Biochemist: Which surface of the target, a 2Fe-2S ferredoxin-type domain-containing protein, does this minibinder cover?

The target sequence is MSASPASLTADETPNVTAPPSPVIRFLRGPHLLGQCAVNPGETIVEHAEACGVRLPTNCTSGTCGTCMVSLILGDVPLPEELPPGLDDWLVEEGARLGCIGKPRGDVDIDIRPPI

The starting binder is PLSPAAREALRIMLRDARAITRSDRKWDQMEDILGGNLNGFMMYVMRAMRRIAQGEDREAVLDDLAEDLARHLGYSPEELDAKAERILRWARRQ

In silico complex, binder last:
């Protein structure tokens, strides 16, 4: 190849052999607001803070709906018992509470409720 | 008891919930009025919308919505009235 005197790649990424870390992405409609690696055990709100995305947070117990967001893609396990602010029919529309939901794997979140 | 201003403001929220959620400008404006509770506010609005869509009386559902906002989001009657006046002004500008 006439272009191959630079057969060493300019894109070397020495440690990419590890499995990619899952990513949480925060959306507002079609707009990507930010993203970061998923930290197991941390909530959606904690991830938003880590990547500079502001989510409304007033919820201290999961009983208010202040932190309701929309799960667009991926897995955010539900609590064993749904809190008073999170109906099963809302969960079917993609609702999650950002103050208690903990992403698992790659996840896309819209910061607004599923309307 | 729900004041006339607060009742009308909640009617506006029911009417406009989808438009607000789909517009960055309207969402930001309403978030400023309601503070950090807009996501929670909209959750209770969605519950109310569902109940009305299922045939429940709108005015009775608004009474329940106001009670839920007070109980779960901590809106005193005075706070709800103050926010209601700003919501009414917002609606007139649309």
């Amino acid at each position: 190849m006439s272009a191959s005197p630079a057969s060493l790649t300019a894109d070397e990424t020495p440690n990419v052999t590890a499995p990619p870390s899952p990513v949480i992405r925060f959306l507002r409609g079609p707009h990507l607001l930010g993203q970061c690696a998923v930290n197991p055990g941390e909530t959606i709100v904690e991830h938003a803070e880590a990547c500079g995305v502001r989510l409304p947070t007033n919820c201290t117990s999961g009983t208010c709906g202040t932190c309701m967001v929309s799960l667009i893609l991926g897995d955010v396990p539900l609590p064993e018992e749904l809190p008073p602010g999170l109906d099963d029919w809302l969960v079917e529309e993609g609702a999650r509470l950002g103050c208690i939901g903990k992403p698992r794997g790659d996840v896309d979140i819209d910061i607004r409720p599923p309307i | 008891p729900l004041s006339p201003a607060a009742r009308e403001a909640l009617r506006i929220m029911l009417r406009d919930a989808r438009a607000i959620t789909r517009s960055d400008r309207k969402w930001d404006q309403m978030e400023d009025i309601l503070g950090g509770n807009l996501n929670g506010f909209m959750m209770y609005v969605m519950r109310a919308m569902r109940r009305i869509a299922q045939g429940e009386d709108r005015e009775a559902v608004l009474d329940d919505l106001a009670e839920d906002l007070a109980r779960h989001l901590g809106y005193s009657p005075e706070e709800l009235d103050a926010k209601a006046e700003r919501i009414l002004r917002w609606a007139r500008r649309q």

Structural biologist: Mostly loops, including the C-terminal tail, with adjoining parts of strands and a helix. Every structure and effect we discuss is predicted, and none comes from measurement. Each design is compared with its parent, the best binder so far.

Biochemist: True or false: the binder substitutions R18K+D24N+N39V+R47A strengthen predicted binding.

Structural biologist: False; it gets far weaker. In the parent, N39 hydrogen-bonds to the backbone of target M68 and I111, which valine's side chain cannot do. D24N and R47A also remove charges that pair with target R28 and R112, and with D87, respectively. No reliable complex emerges, so these costs are inferred.

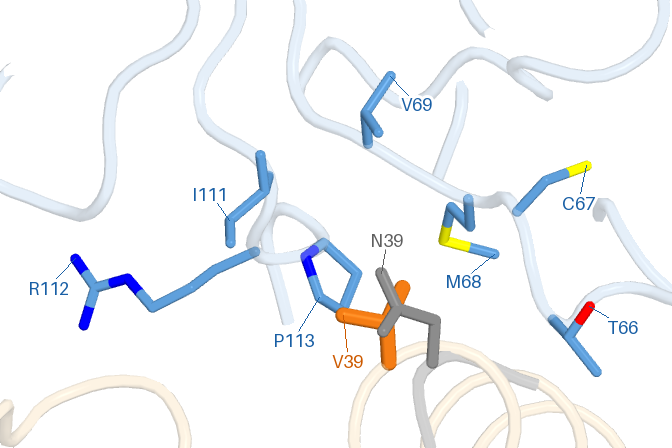
N39V, with the old side chain gray, the new one orange, and target residues including M68, I111 and P113 blue. In every panel, a dashed line is a polar contact in that particular model; only those that persist from model to model count as bonds in the text.

Biochemist: Is modelled binding worse or better with D24K+N39H?

Structural biologist: Far worse, with no dependable placement. Lysine puts a positive charge where aspartate pairs with target arginines, and histidine may fit poorly against the backbone that binder N39 reaches.

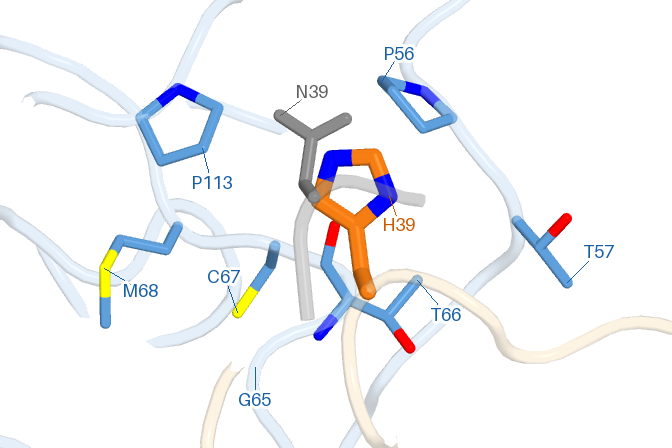
N39H beside target P56, M68 and P113.

Biochemist: How does R18V+W27Y+N39T+R50Y compare with the parent in expected affinity?

Structural biologist: It falls far short, and its pose is uncertain. The parent's W27 lies against target R112 and P113, where tyrosine offers a smaller ring. Threonine at binder position 39 is polar but perhaps too short to replace asparagine.

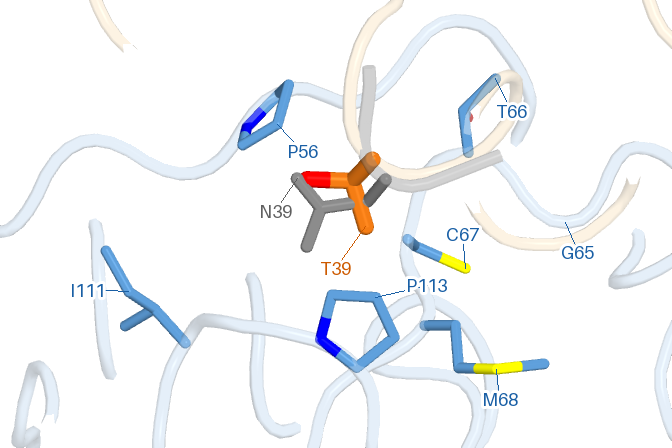
N39T near target M68, I111 and P113.

Biochemist: True or false: D24E+W27Q+N39A+M46V improves computed binding.

Structural biologist: False; it weakens greatly, leaving no trustworthy pose. Binder M46 normally reaches target L90, P113 and I115. Shortening it while removing the binder's W27 ring and N39 amide probably sacrifices both packing and hydrogen bonding.

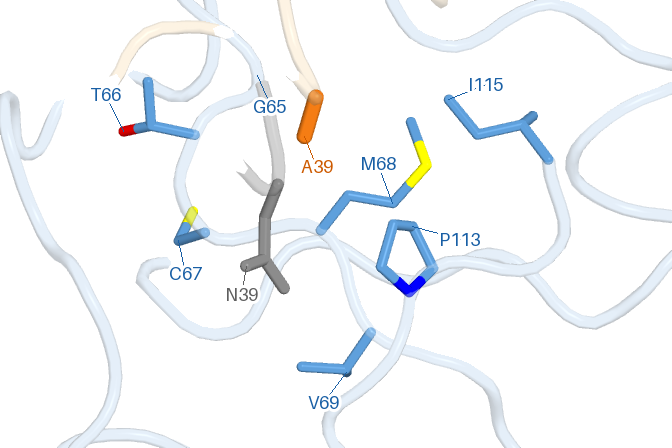
N39A with target M68, P113 and I115.

Biochemist: Does T21L+N39W make predicted binding worse or better?

Structural biologist: Much worse. The parent's T21 rests on target R112 and I115, and its N39 fits between target P56 and P113. Tryptophan may crowd that site, though there is no credible complex to inspect.

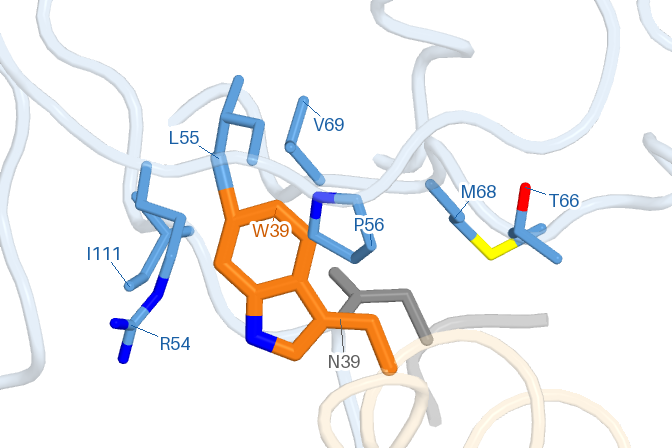
N39W among target P56, M68 and I111.

Biochemist: Where does D24E+D28E+M46L+R50W stand against the parent in modelled affinity?

Structural biologist: Far below it, with no settled pose. Binder D24 and D28 pair with target R28, and glutamates keep the charge but alter the reach. The other substitutions reshape side chains facing target W89 and L90, so either patch could be responsible.

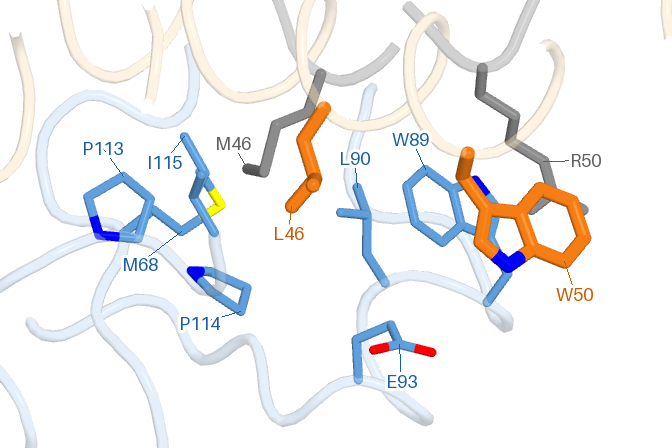
M46L and R50W near target W89, L90 and I115.

Biochemist: True or false: D24E+N39D+H72E+L73I is expected to tighten binding.

Structural biologist: False; it is far weaker and cannot be placed reliably. Aspartate resembles binder N39 in shape but cannot donate hydrogen bonds to backbone carbonyls, a plausible cost. Binder H72 and L73 only graze the target loop around C64. The starting design remains the parent.

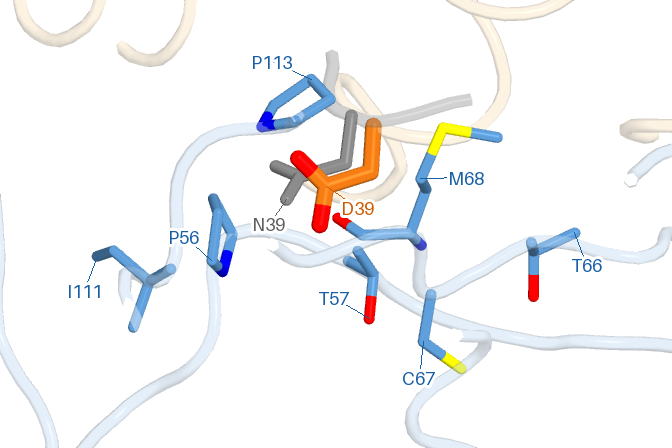
N39D beside target P56, M68 and I111.

Biochemist: Is computed binding worse or better with E31Q+G36P+N37E+R50H?

Structural biologist: Better, and this becomes the parent. In the binder loop, P36 now packs against target N58 and E37 hydrogen-bonds to it, replacing glancing contacts. Proline may also stiffen the loop. Binder H50 keeps the packing on target W89, while Q31 has no lasting contact. The loop is a plausible source of the gain, but no substitution is isolated.

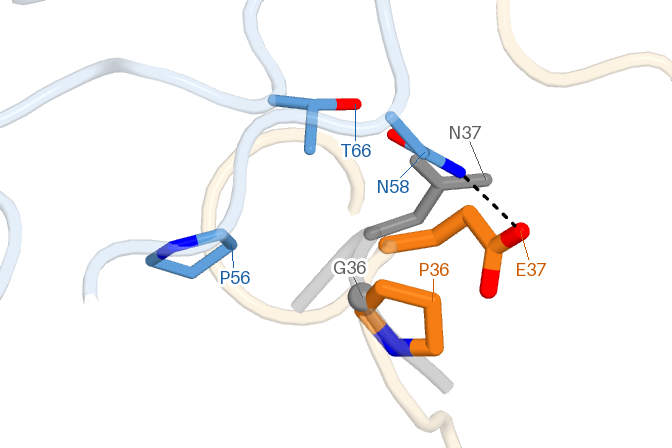
N37E and G36P with target P56, N58 and T66.

Biochemist: How does the predicted affinity of T21L+S23D+D24E+M46L compare with this parent's?

Structural biologist: It falls short. Binder E24 keeps the salt bridge to target R28 but loses that to R112. Binder L46 only brushes target W89 and L90, suggesting that methionine's reach helps. The binder's L21 preserves the hydrogen bond to target R112, which uses the binder backbone.

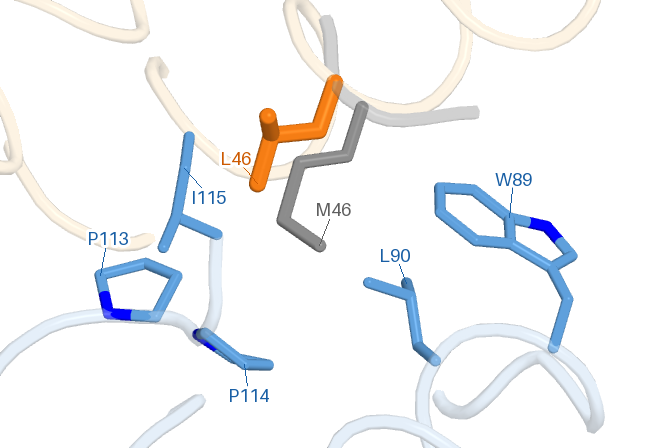
M46L facing target W89, L90, P113, P114 and I115.

Biochemist: True or false: D24E+G74N strengthens modelled binding.

Structural biologist: False; it drops sharply. Binder D24 pairs with target R28 and R112 and hydrogen-bonds to H31, whereas E24 here scarcely meets R28. Binder position 74 has no stable contact either way, so the longer acid is the likelier cause.

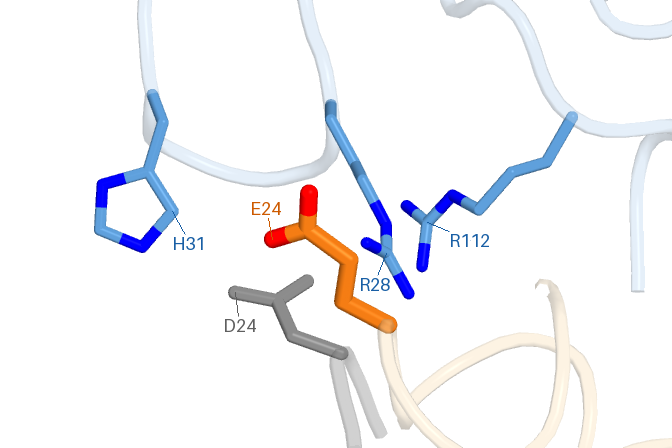
D24E beside target R28, H31 and R112.

Biochemist: Is expected binding worse or better with L10F+Q29E+G74N+D81E?

Structural biologist: Better, and all four carry forward. None of these positions steadily touches the target before or after, so contacts do not explain the gain. Finding G74N in an improved design does support blaming D24E for the preceding loss.

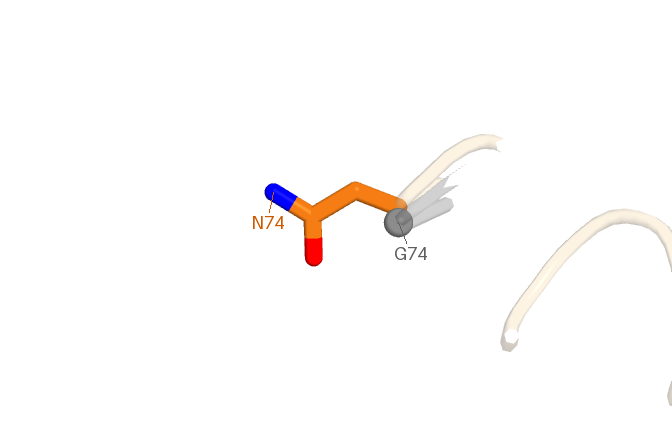
G74N, with no target residue near enough to draw.

Biochemist: How does W27Q+H50V compare with the new parent in computed affinity?

Structural biologist: It falls far short, without a convincing pose. Binder W27 covers target R112 and P113, and binder H50 leans on target W89. Replacing these rings probably removes useful flat packing surfaces, though their shares cannot be separated.

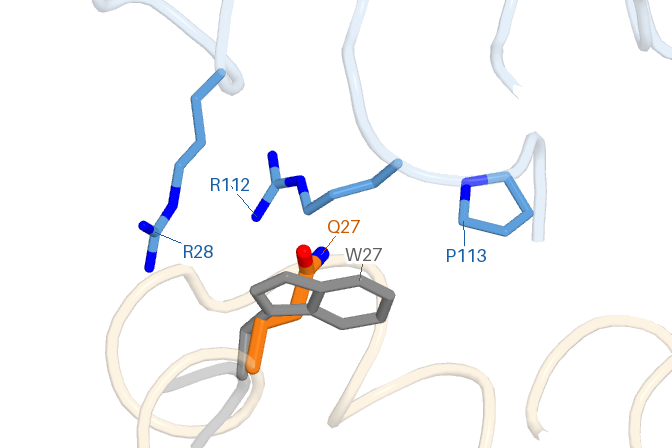
W27Q laid onto the parent's pose, with target R28, R112 and P113.

Biochemist: True or false: N39L+H50Y improves predicted binding.

Structural biologist: False; it is far weaker, and the placement is unreliable. Leucine is about asparagine's size, but its side chain cannot hydrogen-bond to the backbone of target M68 and I111. That suggests filling the space is insufficient, although tyrosine beside target W89 may also cost something.

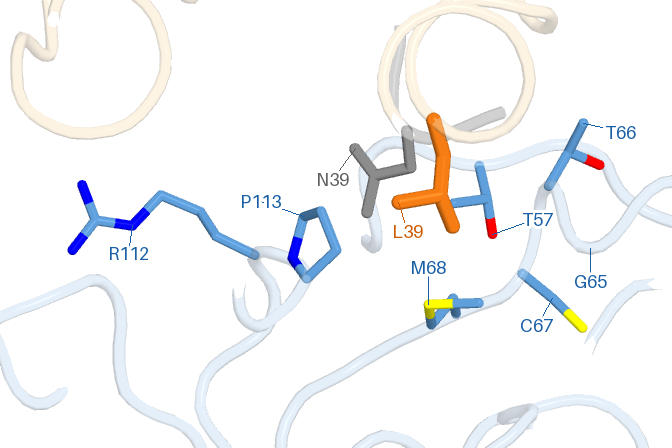
N39L near target T66, M68 and P113.

Biochemist: Does S23N+E37H+H50R+I52V leave modelled binding worse or better?

Structural biologist: Worse. Binder R50 still meets target W89, position 37 remains marginal, and positions 23 and 52 have no steady contact. Elsewhere, binder A17 loses its packing on target I115 while binder R22 gains a hydrogen bond there. These mixed shifts give no clear explanation.

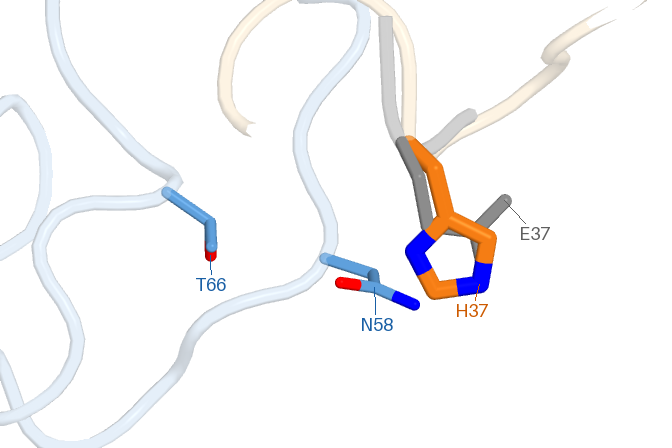
E37H with target N58 and T66.

Biochemist: Where does R18P+E37N+M43L+L73P stand against the parent in expected affinity?

Structural biologist: Below it. Binder M43 packs against target G65 and M68, whereas leucine meets G85 instead. P18 loses arginine's hydrogen bond to target I115, and both P73 and binder Y44 lose their packing on target C64. The prolines also fall within helices, which they may distort.

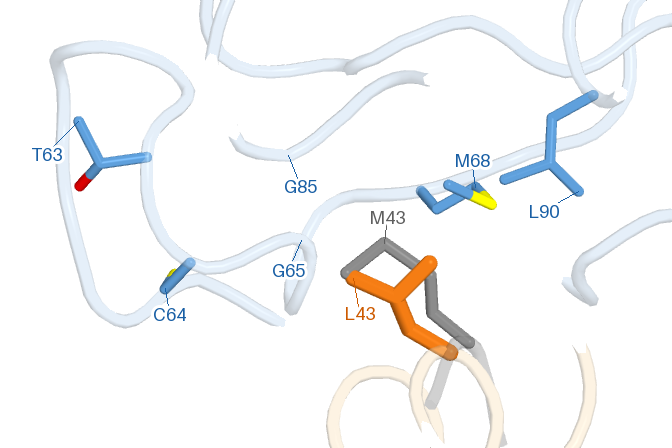
M43L among target G65, M68, G85 and L90.

Biochemist: True or false: R18S+G40A+Y44E+M46L strengthens computed binding.

Structural biologist: False; it weakens greatly. Binder G40 makes a backbone hydrogen bond with target G65 that alanine loses, perhaps because its methyl prevents close approach. E44 gives up tyrosine's hydrogen bond to target T63 and its packing on C64. S18 only skims target I115, while L46 retains much of methionine's packing here.

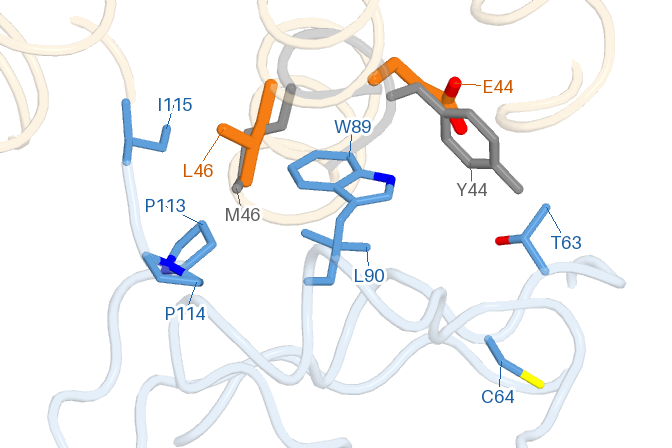
M46L and Y44E with target T63, C64, W89, L90 and I115.

Biochemist: Is predicted binding worse or better with D32E+L38A?

Structural biologist: Better, making this the parent. Neither position holds a steady target contact before or after. Elsewhere, binder R22 gains a hydrogen bond to the backbone of target I115 and binder M42 settles against target P113, while some other contacts lapse. The benefit may come indirectly from how the helices sit.

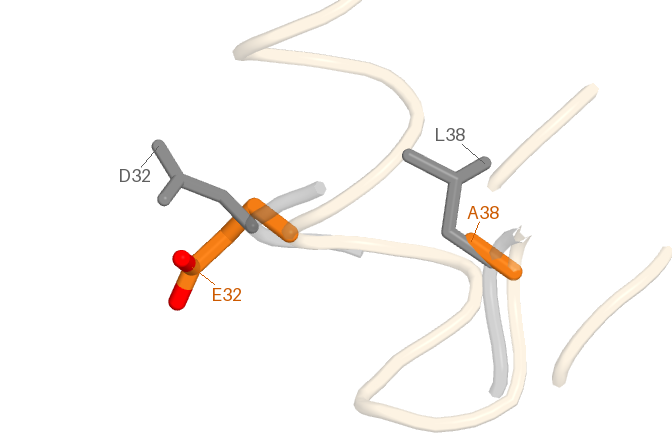
D32E and L38A, with no target residue close enough to show.

Biochemist: How does P36G+N39W+M46R+H50R compare with that parent in modelled affinity?

Structural biologist: It falls far short. Binder W39 packs against target T66, P113 and I115 but lacks asparagine's hydrogen bonds. Binder R46 loses target L90 and P114, meets W89, and brings charge into a nonpolar patch. Either could hurt, while contacts at binder positions 36 and 50 stay much the same.

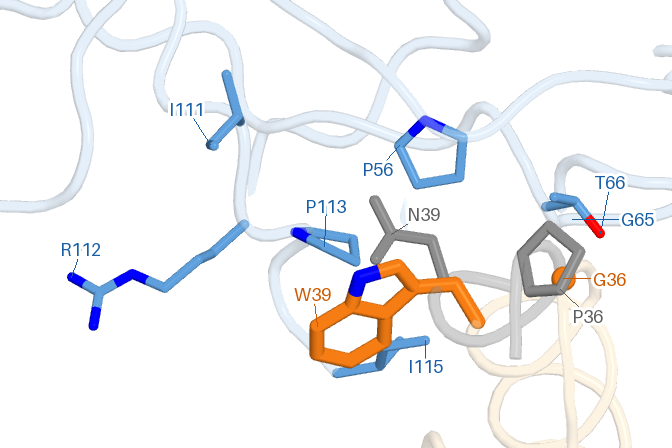
N39W and P36G near target P56, T66, P113 and I115.

Biochemist: True or false: R22Y+D28N+E37N+M42L is expected to strengthen binding.

Structural biologist: False; it is much weaker. Binder N28 loses the salt bridge to target R28, Y22 the hydrogen bond to target I115, and L42 the packing on target P113. New contacts, including binder N37 against target N58, apparently cannot compensate.

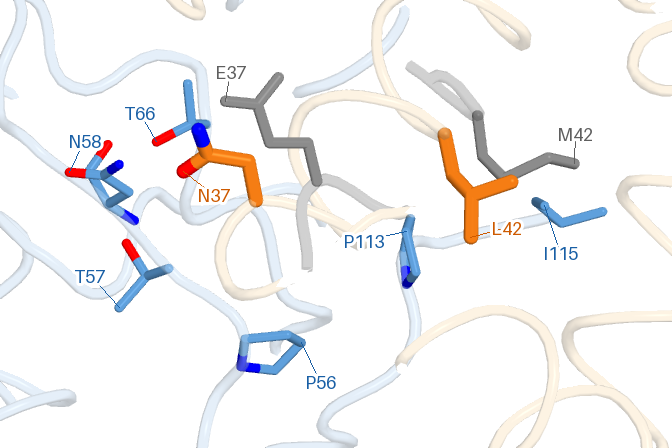
E37N and M42L with target N58, T66 and P113.

Biochemist: Which design is best overall?

Structural biologist: The one combining E31Q+G36P+N37E+R50H, L10F+Q29E+G74N+D81E and D32E+L38A. Its predicted binding is far better than the start's, and its interface is modelled with confidence.

Its sequence is PLSPAAREAFRIMLRDARAITRSDRKWDEMQEILGPEANGFMMYVMRAMHRIAQGEDREAVLDDLAEDLARHLNYSPEELEAKAERILRWARRQ

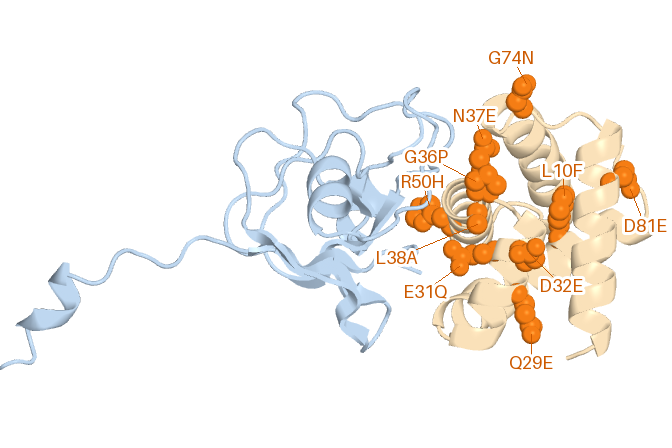
The whole final complex, with the target pale blue, the binder pale orange and side chains that differ from the start as orange spheres.

Biochemist: What does this target want from a binder?

Structural biologist: The predictions favor asparagine at binder position 39, hydrogen-bonding to the backbone of target M68 and I111. Every design replacing it fares far worse, though always with other substitutions present. They also favor aspartates at binder positions 24 and 28 facing target R28, and the broad ring of binder W27 over target R112 and P113.

Along the target loop from T63 to G65, the preferred binder has a tiny G40, an aromatic, hydrogen-bonding Y44 and a nonpolar L73. Its flexible methionines at 42, 43, 46 and 49 cover the patch around target M68, L90 and the tail. Binder R18, T21 and R22 also hold that tail, R47 pairs with target D87, and H50 rests on target W89.

The predictions argue against lengthening or neutralizing those aspartates, stripping the rings, swapping the methionines for branched or charged residues, and putting proline in helices, with the caution that these changes come in groups. They favor keeping the central contacts intact while adjusting the rim, the binder loop at 36 and 37, and positions with no direct contact.